# Mutating a minibinder against an actinomycete transcriptional repressor

The target was a transcriptional repressor from Actinomycetes, or possibly one domain of it.

Target sequence: MTDVSLNEQLRARGLRVTSARAQVLESVQQLEHCTPEQIYQHVGQDSPSLNITTVYRTLDLLEELGLIGHTHLGHRAPVYHLTEDQHLHVVCHRCESVISAEPSVLTDVVATMEREHGFRVDVGHVTLSGECASCRASSH

Starting binder: NDLDEDIAFFVAILIFFALQGKMTVDEVVRRLRRQYPDEKLQEIIKEQLREALEDTEDPEAIRIIRRILEKLDN

Predicted complex (target, then binder):
Amino acid sequence: MTDVSLNEQLRARGLRVTSARAQVLESVQQLEHCTPEQIYQHVGQDSPSLNITTVYRTLDLLEELGLIGHTHLGHRAPVYHLTEDQHLHVVCHRCESVISAEPSVLTDVVATMEREHGFRVDVGHVTLSGECASCRASSH
Amino acid sequence: NDLDEDIAFFVAILIFFALQGKMTVDEVVRRLRRQYPDEKLQEIIKEQLREALEDTEDPEAIRIIRRILEKLDN
Repeated sequence: MTDVSLNEQLRARGLRVTSARAQVLESVQQLEHCTPEQIYQHVGQDSPSLNITTVYRTLDLLEELGLIGHTHLGHRAPVYHLTEDQHLHVVCHRCESVISAEPSVLTDVVATMEREHGFRVDVGHVTLSGECASCRASSH
Repeated sequence: NDLDEDIAFFVAILIFFALQGKMTVDEVVRRLRRQYPDEKLQEIIKEQLREALEDTEDPEAIRIIRRILEKLDN
């Protein structure tokens, strides 16, 4: 996405959408990895009457459009990301924060799985679970 | 209403993709029919496209919106 907001780009072409729905997509872009609750809080700063169900419906439409995808870690809330973002997702199981890591972190894993098993790893669907630095510091 | 706003969002993004050359008009039409297969919803889509046609001054948007309407009427 450019620095010009999606709503502004659409308006420049004579296409009108509600600001809140455009902001849902912009939130996914800005936060890079986000839950529906994080999106709701982010958009709600400018749209305090926003209904959480509008966030969920907009995410469904964006996914149908192929603009975003999501990842689960077990039964936790889905984490959304832009489709073109091919990042390794690292999720803290204590605070649910998400780190976006470069897929190259998995280079040796991918090579090993191909060589030893003939298995092609889909790095876009790999999620790592653990404990972030902040939560680890709080334990000590 | 929420449904009209959802449809308007979906339509606007598909047109925007077509304007960027990321999606063909045929693919836009396929997605519109798949997402909203009901005849009443298809009429809502056509009405929103006609309104967008009146609202835009962008010649390329006009051309793309007209092509979408032609295919939806067939």

All structures and effects on binding described here were predicted by computer, not measured.

## Ile13Leu and Phe16Leu

In the binder's first helix, Ile13 lay against target Leu6, Leu10 and Leu65, and Phe16 against target Leu6, Gln9 and Leu10. The double mutant was a better predicted binder and became the parent sequence. Leu13 kept target Leu6 and Leu65, Leu16 kept target Gln9 and Leu10, and binder Gln20 gained a hydrogen bond to target Gln9. The leucines may have fitted this greasy surface more comfortably, though neither could be credited alone.

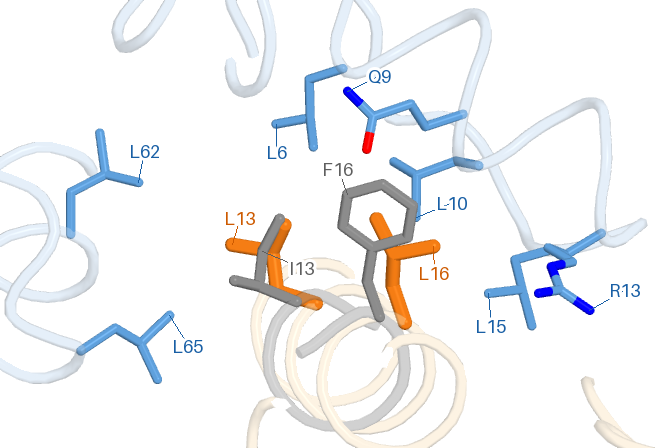
Ile13Leu and Phe16Leu near target Leu6, Gln9, Leu10 and Leu65, with old side chains gray, new ones orange and target residues blue. These views use one predicted model apiece and draw its polar contacts as dashes; the text goes by what most predictions agree on, which may be fewer bonds.

## Glu5Tyr, Phe10Ile and Glu60Trp

Binder Glu5 and Glu60 formed salt bridges with target Arg21 and Arg13 respectively, while Phe10 covered target Leu61, Glu64 and Leu65. The calculation strongly disfavored this mutant. Tyr5 rested on target Thr18, Ile10 no longer reached target Glu64, and Trp60 found no stable partner. Losing charge pairs and aromatic packing together probably accounted for the drop.

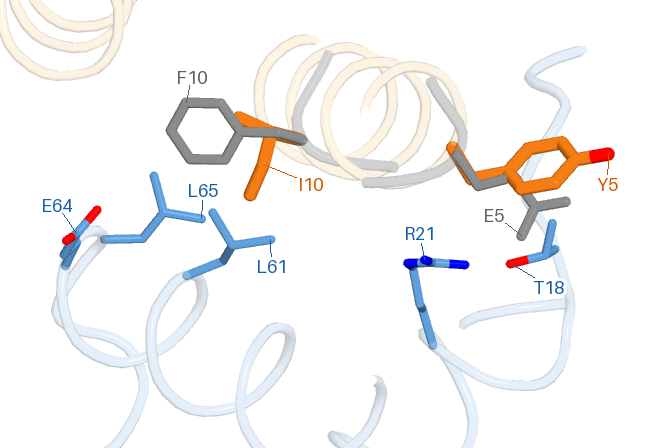
Glu5Tyr and Phe10Ile near target Thr18, Arg21, Leu61, Glu64 and Leu65.

## Leu19Tyr, Gln35Glu and Glu51Asp

Binder Leu19 leaned on target Arg13, Gln35 in the second helix on target Leu61, and Glu51 in the third grazed target Arg16. The combination was predicted to be very damaging. Asp51 gained a salt bridge to target Arg16, but Glu35 sat near the like-charged target Glu64. Tyr19 stayed on target Arg13, which lost binder Asp58 and Glu60. Repulsion, crowding by the ring, or both may have been responsible.

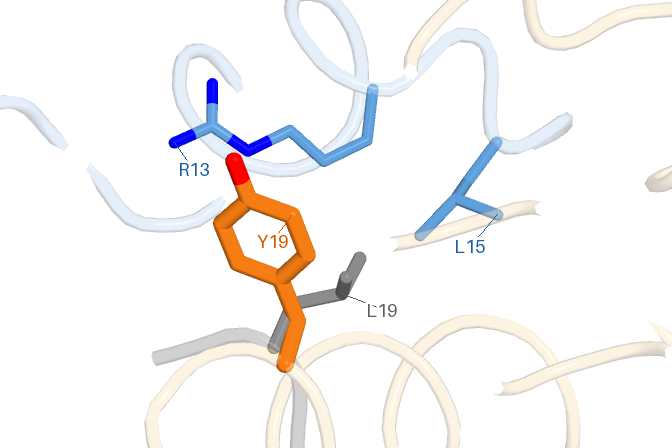
Leu19Tyr beside target Arg13 and Leu15.

## Asp2Glu, Phe17Leu and Arg31Lys

Binder Asp2 paired with target Arg57, Phe17 touched target Leu65 and Leu67, and Arg31 hydrogen-bonded to the backbone of target Glu64. These mutations were predicted to be advantageous, and all were carried into the new parent sequence.

Glu2 bridged both target Arg21 and Arg57 and hydrogen-bonded to target Thr54, while its backbone bonded to target Arg21. Lys31 kept the bond to target Glu64 and added a salt bridge. Leu17 retained target Leu65, leaving Leu67 to binder Leu13. Glutamate's extra methylene plausibly let it reach more partners, although the accompanying mutations may have contributed.

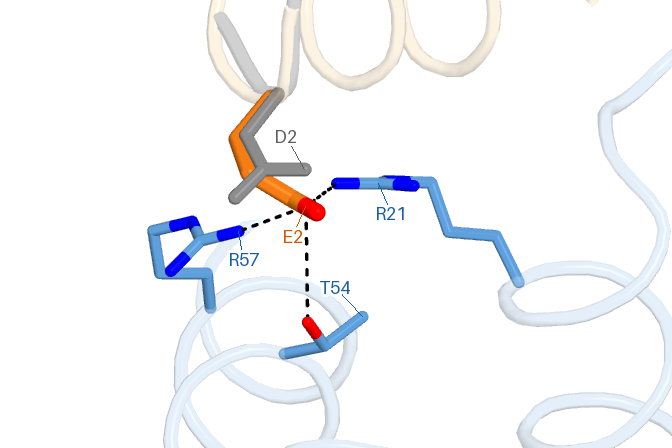
Asp2Glu among target Arg21, Thr54 and Arg57.

## Tyr36Trp and Leu41Glu

Tyr36, in a binder loop, only brushed target Leu61, and Leu41 in the third helix had no lasting target contact. The calculation was indifferent to the pair, so the parent sequence stayed. Trp36 settled on target Leu61, while Glu41 remained unengaged. Extra packing at this edge apparently offered little.

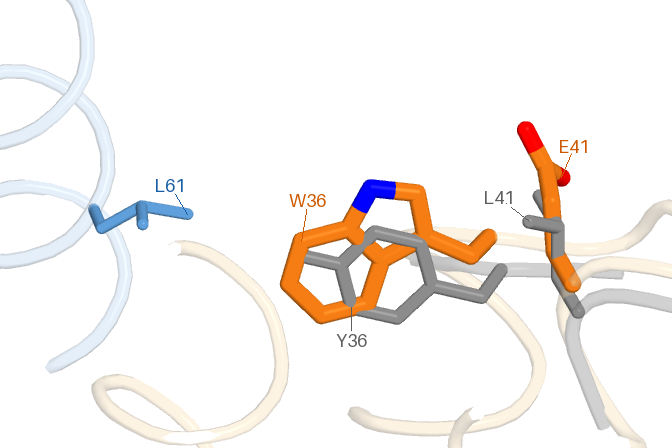
Tyr36Trp and Leu41Glu, with target Leu61.

## Glu43Arg, Ala52His and Asp55Glu

In the binder's third helix, Glu43 and Ala52 made no steady target contact, whereas Asp55 paired with target Arg16. This mutant was predicted to be tolerated, without benefit. Arg43 found no partner, His52 reached target Leu15, and Glu55 merely skimmed target Gly14 and Arg16. Either the lost salt bridge mattered little or the new packing offset it.

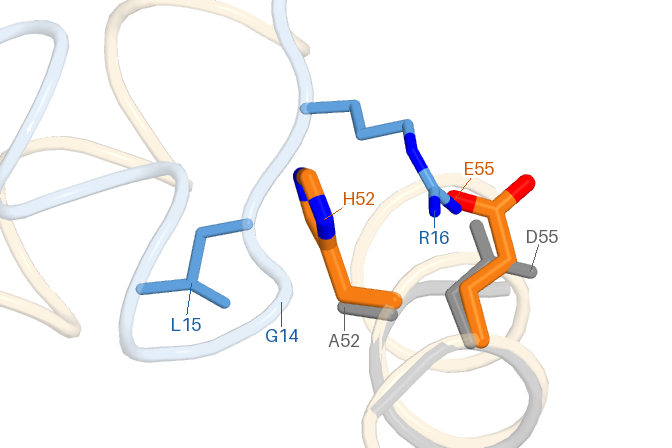
Ala52His and Asp55Glu near target Gly14, Leu15 and Arg16.

## Leu14Ala and Asp55Glu

Binder Leu14, which touched target Leu65, was trimmed, and Asp55, the partner of target Arg16, was again lengthened. Predicted binding hardly moved. Ala14 almost lost target Leu65, but Glu55 kept its salt bridge this time and binder Leu17 reached target Leu67. Neighboring side chains probably covered the patch adequately.

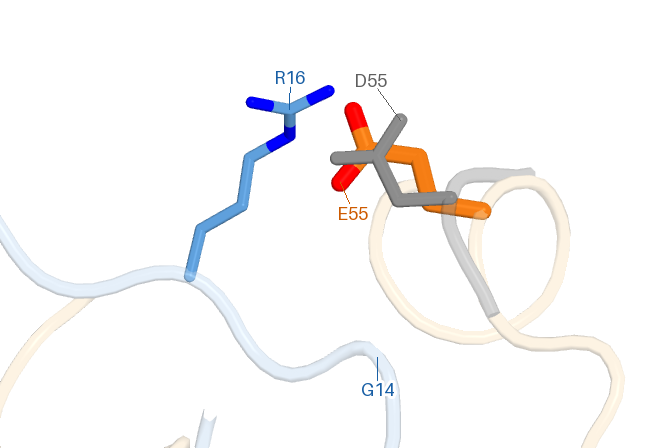
Asp55Glu beside target Gly14 and Arg16.

## Asp6Ser, Leu19Phe and Gln20Phe

Binder Asp6 bridged target Arg21 and Arg57, Leu19 lay on target Arg13, and Gln20 bonded to target Gln9. The result was a much poorer predicted binder. Ser6 made neither salt bridge. Both phenylalanines touched target Arg13, which lost its pairing with binder Asp58, and Phe20 also met target Met1 and Gln9. Removing an acid from between the arginines was a likely cause, though the rings may have shared the blame.

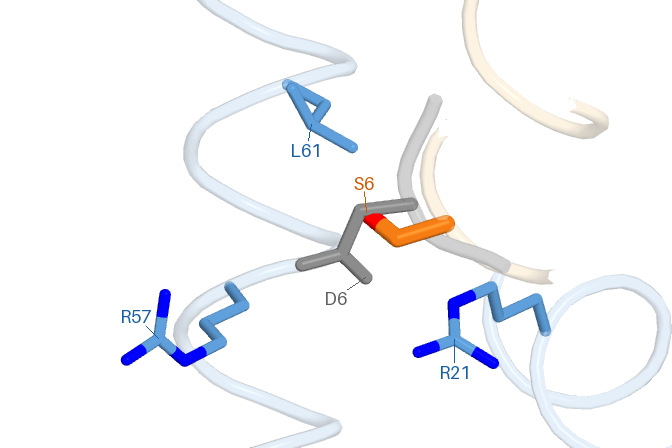
Asp6Ser near target Arg21, Arg57 and Leu61.

## Leu19Ala, Tyr36Trp and Ala52His

Binder Leu19 rested on target Arg13, Tyr36 grazed target Leu61, and Ala52 had no regular partner. The calculation neither favored nor disfavored this mutant. Ala19 still touched target Arg13, while Trp36 and His52 again met target Leu61 and Leu15 respectively. Position 19 seemed not to need bulk.

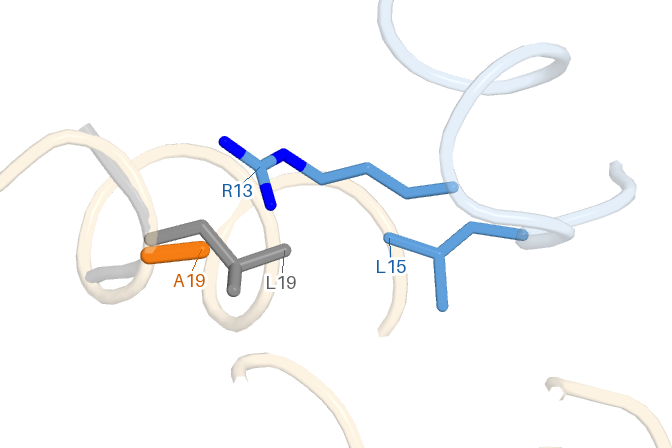
Leu19Ala beside target Arg13 and Leu15.

## Glu2Phe, Asp6Ser and Leu19Met

Binder Glu2 and Asp6 both paired with target Arg21 and Arg57, and Leu19 touched target Arg13. Replacing them was predicted to be severely damaging. The complex could not be modelled reliably, so no new contacts could be assigned. Stripping both acids probably removed a main anchor.

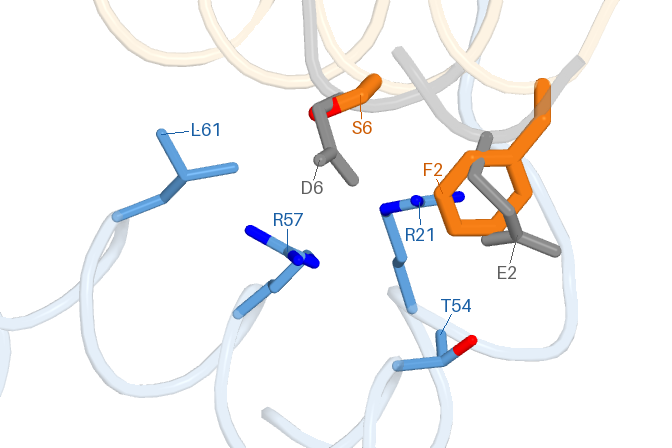
Glu2Phe and Asp6Ser, with target Arg21, Thr54, Arg57 and Leu61.

## Gln35Leu and Ala52His

Binder Gln35 now made only glancing contact with target Leu61 and Glu64, and Ala52 had no consistent contact. These mutations were predicted to be neutral. Leu35 lay against target Glu64 and His52 against target Leu15, while binder Lys31 exchanged its bond to the target backbone for packing on target Leu65. Position 35 apparently accommodated an uncharged replacement.

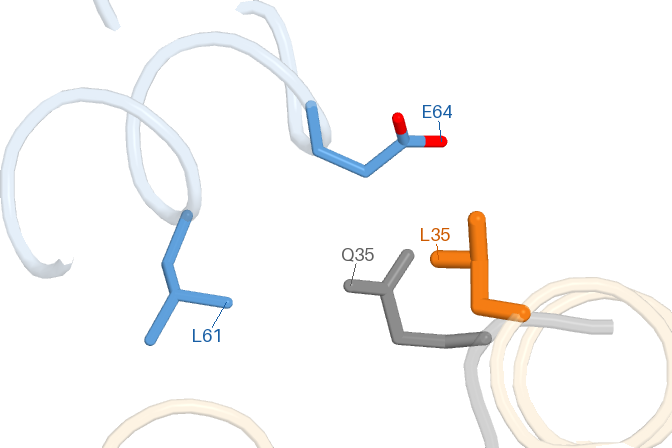
Gln35Leu near target Leu61 and Glu64.

## Asp6Asn, Arg34Trp and Asp55Phe

Each original binder residue made salt bridges: Asp6 with target Arg21 and Arg57, Arg34 with target Glu64, and Asp55 with target Arg16. This mutant was heavily disfavored by the calculation. Asn6 managed only a hydrogen bond to target Arg21, Trp34 disengaged, and Phe55 scarcely reached target Gly14. Asparagine preserves aspartate's shape but not its charge, suggesting that charge mattered at position 6, although the other losses confounded the comparison.

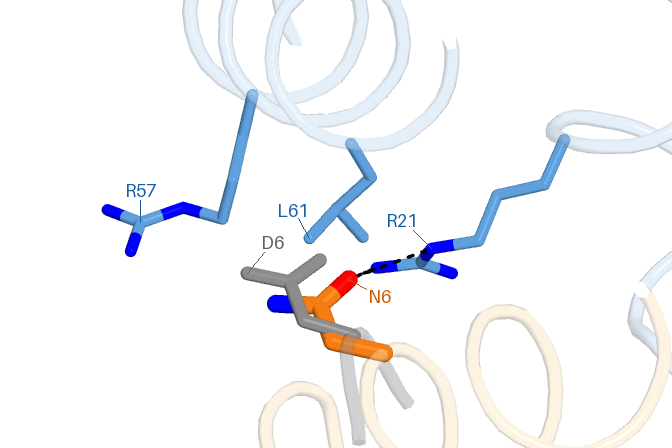
Asp6Asn near target Arg21, Arg57 and Leu61.

## Phe9Trp, Gln20Ile and Gln35Glu

Binder Phe9 nestled among target Val17, Arg21, Thr58, Leu61 and Leu62. Gln20 bonded to target Gln9, and Gln35 skimmed target Leu61 and Glu64. A far poorer predicted binder emerged. Trp9 left target Thr58, Leu61 and Leu62, touching target Asn7, Ser19, Ala22 and Leu25 instead, and binder Glu2 lost target Arg21 and Thr54. Ile20 gave up the hydrogen bond, while Glu35 paired with target Arg57 but remained near Glu64. The indole may have been too large for the pocket, rearranging the interface.

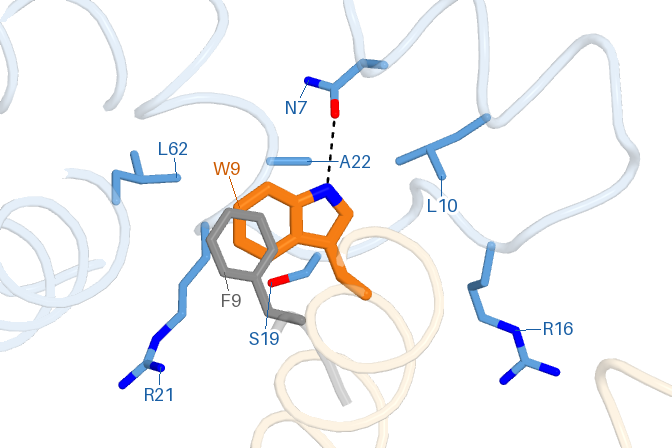
Phe9Trp among target Asn7, Ser19, Arg21, Ala22 and Leu62.

## Tyr36Trp and Glu51Lys

Binder Tyr36 lightly touched target Leu61, and Glu51 had no persistent partner. The calculation rated the mutant level with the parent sequence. Trp36 again rested on target Leu61, and Lys51 stayed unengaged. Binder Arg34 lost its salt bridge to target Glu64, which suggested that this pairing was dispensable.

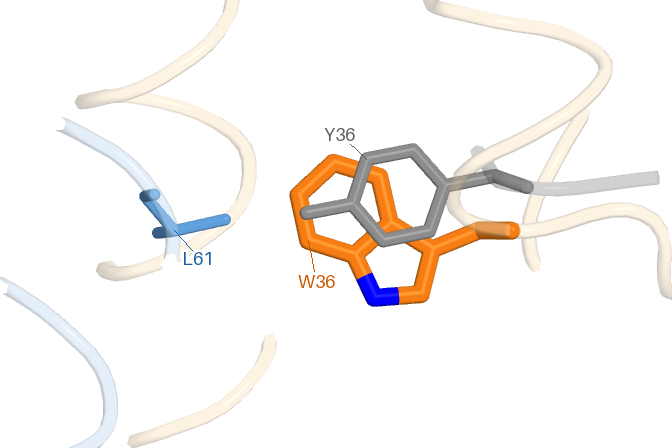
Tyr36Trp beside target Leu61.

## Ala12Val and Leu19Ile

Binder Ala12 sat just within reach of target Leu10, Leu15, Arg16 and Val17, while Leu19 touched target Arg13. Both mutations together were predicted to be tolerated, with no gain. Val12 packed against target Leu10 and Leu15, and Ile19 kept target Arg13. There seemed to be room for a slightly larger residue at position 12.

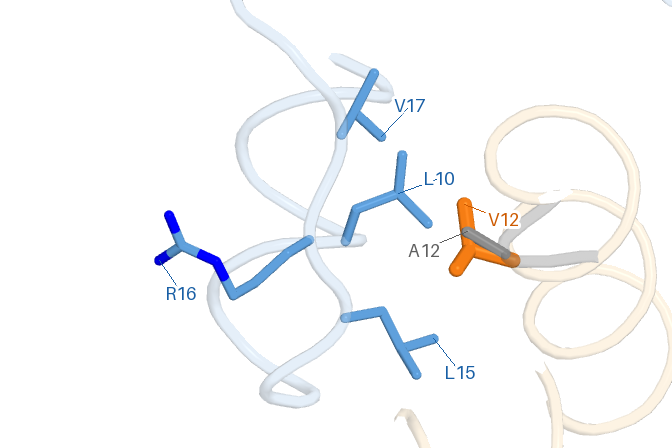
Ala12Val among target Leu10, Leu15, Arg16 and Val17.

## Glu5Asp, Ala12Phe and Asp58His

Binder Glu5 touched target Thr18 and paired with Arg21, Ala12 faced target Leu10 and the Leu15–Val17 loop, and Asp58, in a binder loop, paired with target Arg13. The calculation found this combination highly damaging. Asp5 preserved its contacts, but His58 lost the salt bridge. Phe12 packed only on target Val17, and binder Leu13 came away from target Leu10. The ring may have overfilled a space that accepted valine, though its effect was not isolated.

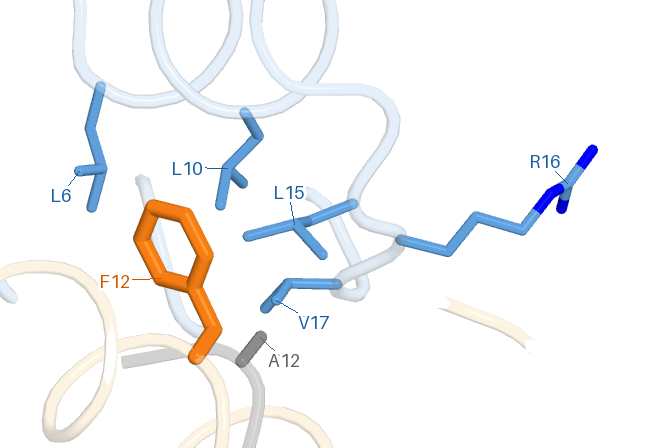
Ala12Phe near target Leu10, Leu15, Arg16 and Val17.

## Leu13Thr and Leu19Met

Binder Leu13 now spanned target Leu10, Leu65 and Leu67, and Leu19 lay on target Arg13. The mutant was neither a better nor a poorer predicted binder. Thr13 kept only target Leu65, Met19 stayed on target Arg13, and binder Asp55 and Asp58 lost their salt bridges. Binder Phe9 gained target Leu6, but the contacts did not really explain why so much loss was tolerated.

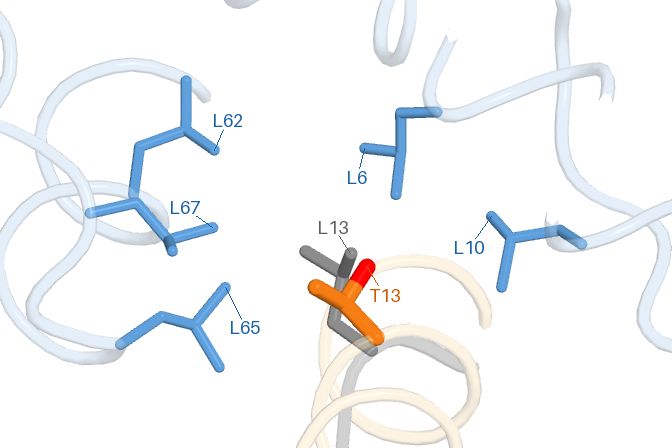
Leu13Thr among target Leu6, Leu10, Leu65 and Leu67.

## Glu2Arg, Glu5Ser and Asp6Gln

All of these binder acids paired with target Arg21, and Glu2 and Asp6 also held target Arg57. The mutant was sharply disfavored by the calculation. Arg2 and Ser5 made only fleeting contacts, and Gln6 lay on target Leu61. The cluster's salt bridges were gone, and the added positive charge probably repelled the target's arginines.

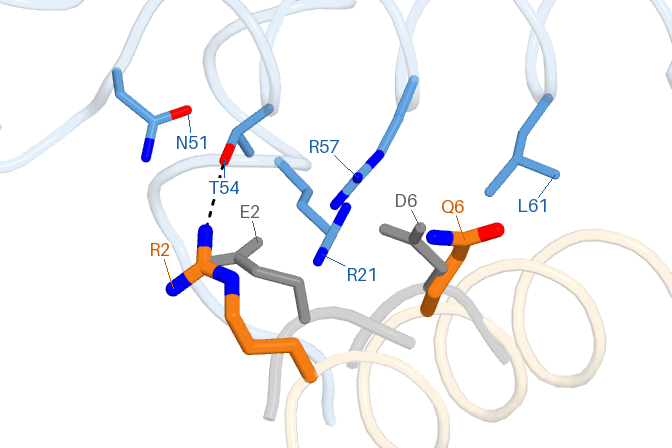
Glu2Arg and Asp6Gln near target Arg21, Thr54, Arg57 and Leu61.

## Glu2Gln and Glu5Asp

Binder Glu2 engaged target Arg21, Thr54 and Arg57, and Glu5 engaged target Thr18 and Arg21. This pair gave a poorer predicted binder, though without a collapse. Gln2 kept only its backbone bond to target Arg21, whereas Asp5 preserved its contacts. Binder Arg34 also released target Glu64, as it had in tolerated mutants, so the missing charge at position 2 was the likelier cause.

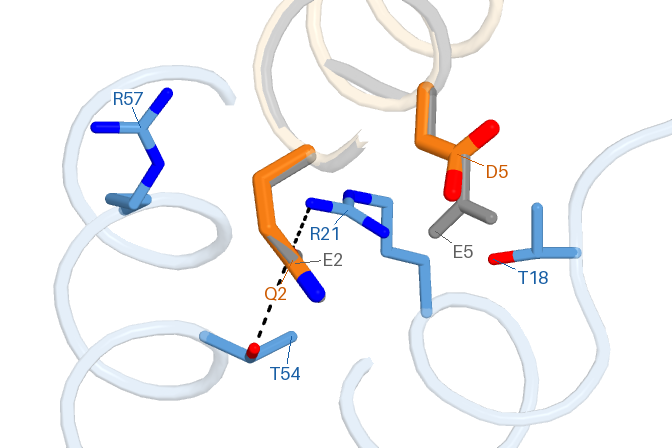
Glu2Gln and Glu5Asp near target Thr18, Arg21, Thr54 and Arg57.

## What the predictions favor

The best design carried Asp2Glu, Ile13Leu, Phe16Leu, Phe17Leu and Arg31Lys. It was a far better predicted binder than the starting design, with a confidently modelled interface.

Final binder: NELDEDIAFFVALLILLALQGKMTVDEVVRKLRRQYPDEKLQEIIKEQLREALEDTEDPEAIRIIRRILEKLDN

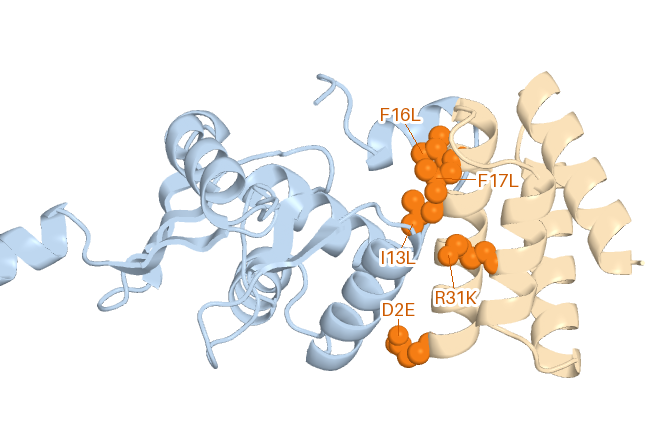
The final complex, with the target pale blue, the binder pale orange and side chains differing from the start as orange spheres.

The predictions favor a first helix that presents acids followed by a hydrophobic face. Binder Glu2, Glu5 and Asp6 meet the target's Arg21 and Arg57 region, and every mutant that removed one of these charges was disfavored, always alongside other mutations. Phe9 suits the pocket around target Val17, Thr58 and Leu62, and Phe10 covers target Leu61 and Leu65. Leucines at binder positions 13, 16 and 17 suit the patch formed by target Leu10, Leu65 and Leu67, although threonine was tolerated at 13. At the rim, binder Gln20 offers a hydrogen bond to target Gln9, and Lys31 complements target Glu64.

The calculations argue for keeping position 12 small and position 19 non-aromatic, and for avoiding tryptophan at 9 and an acid at 35, near target Glu64, though these cautions all came from combined mutations. Extra peripheral packing from positions 36 and 52 brought no predicted gain.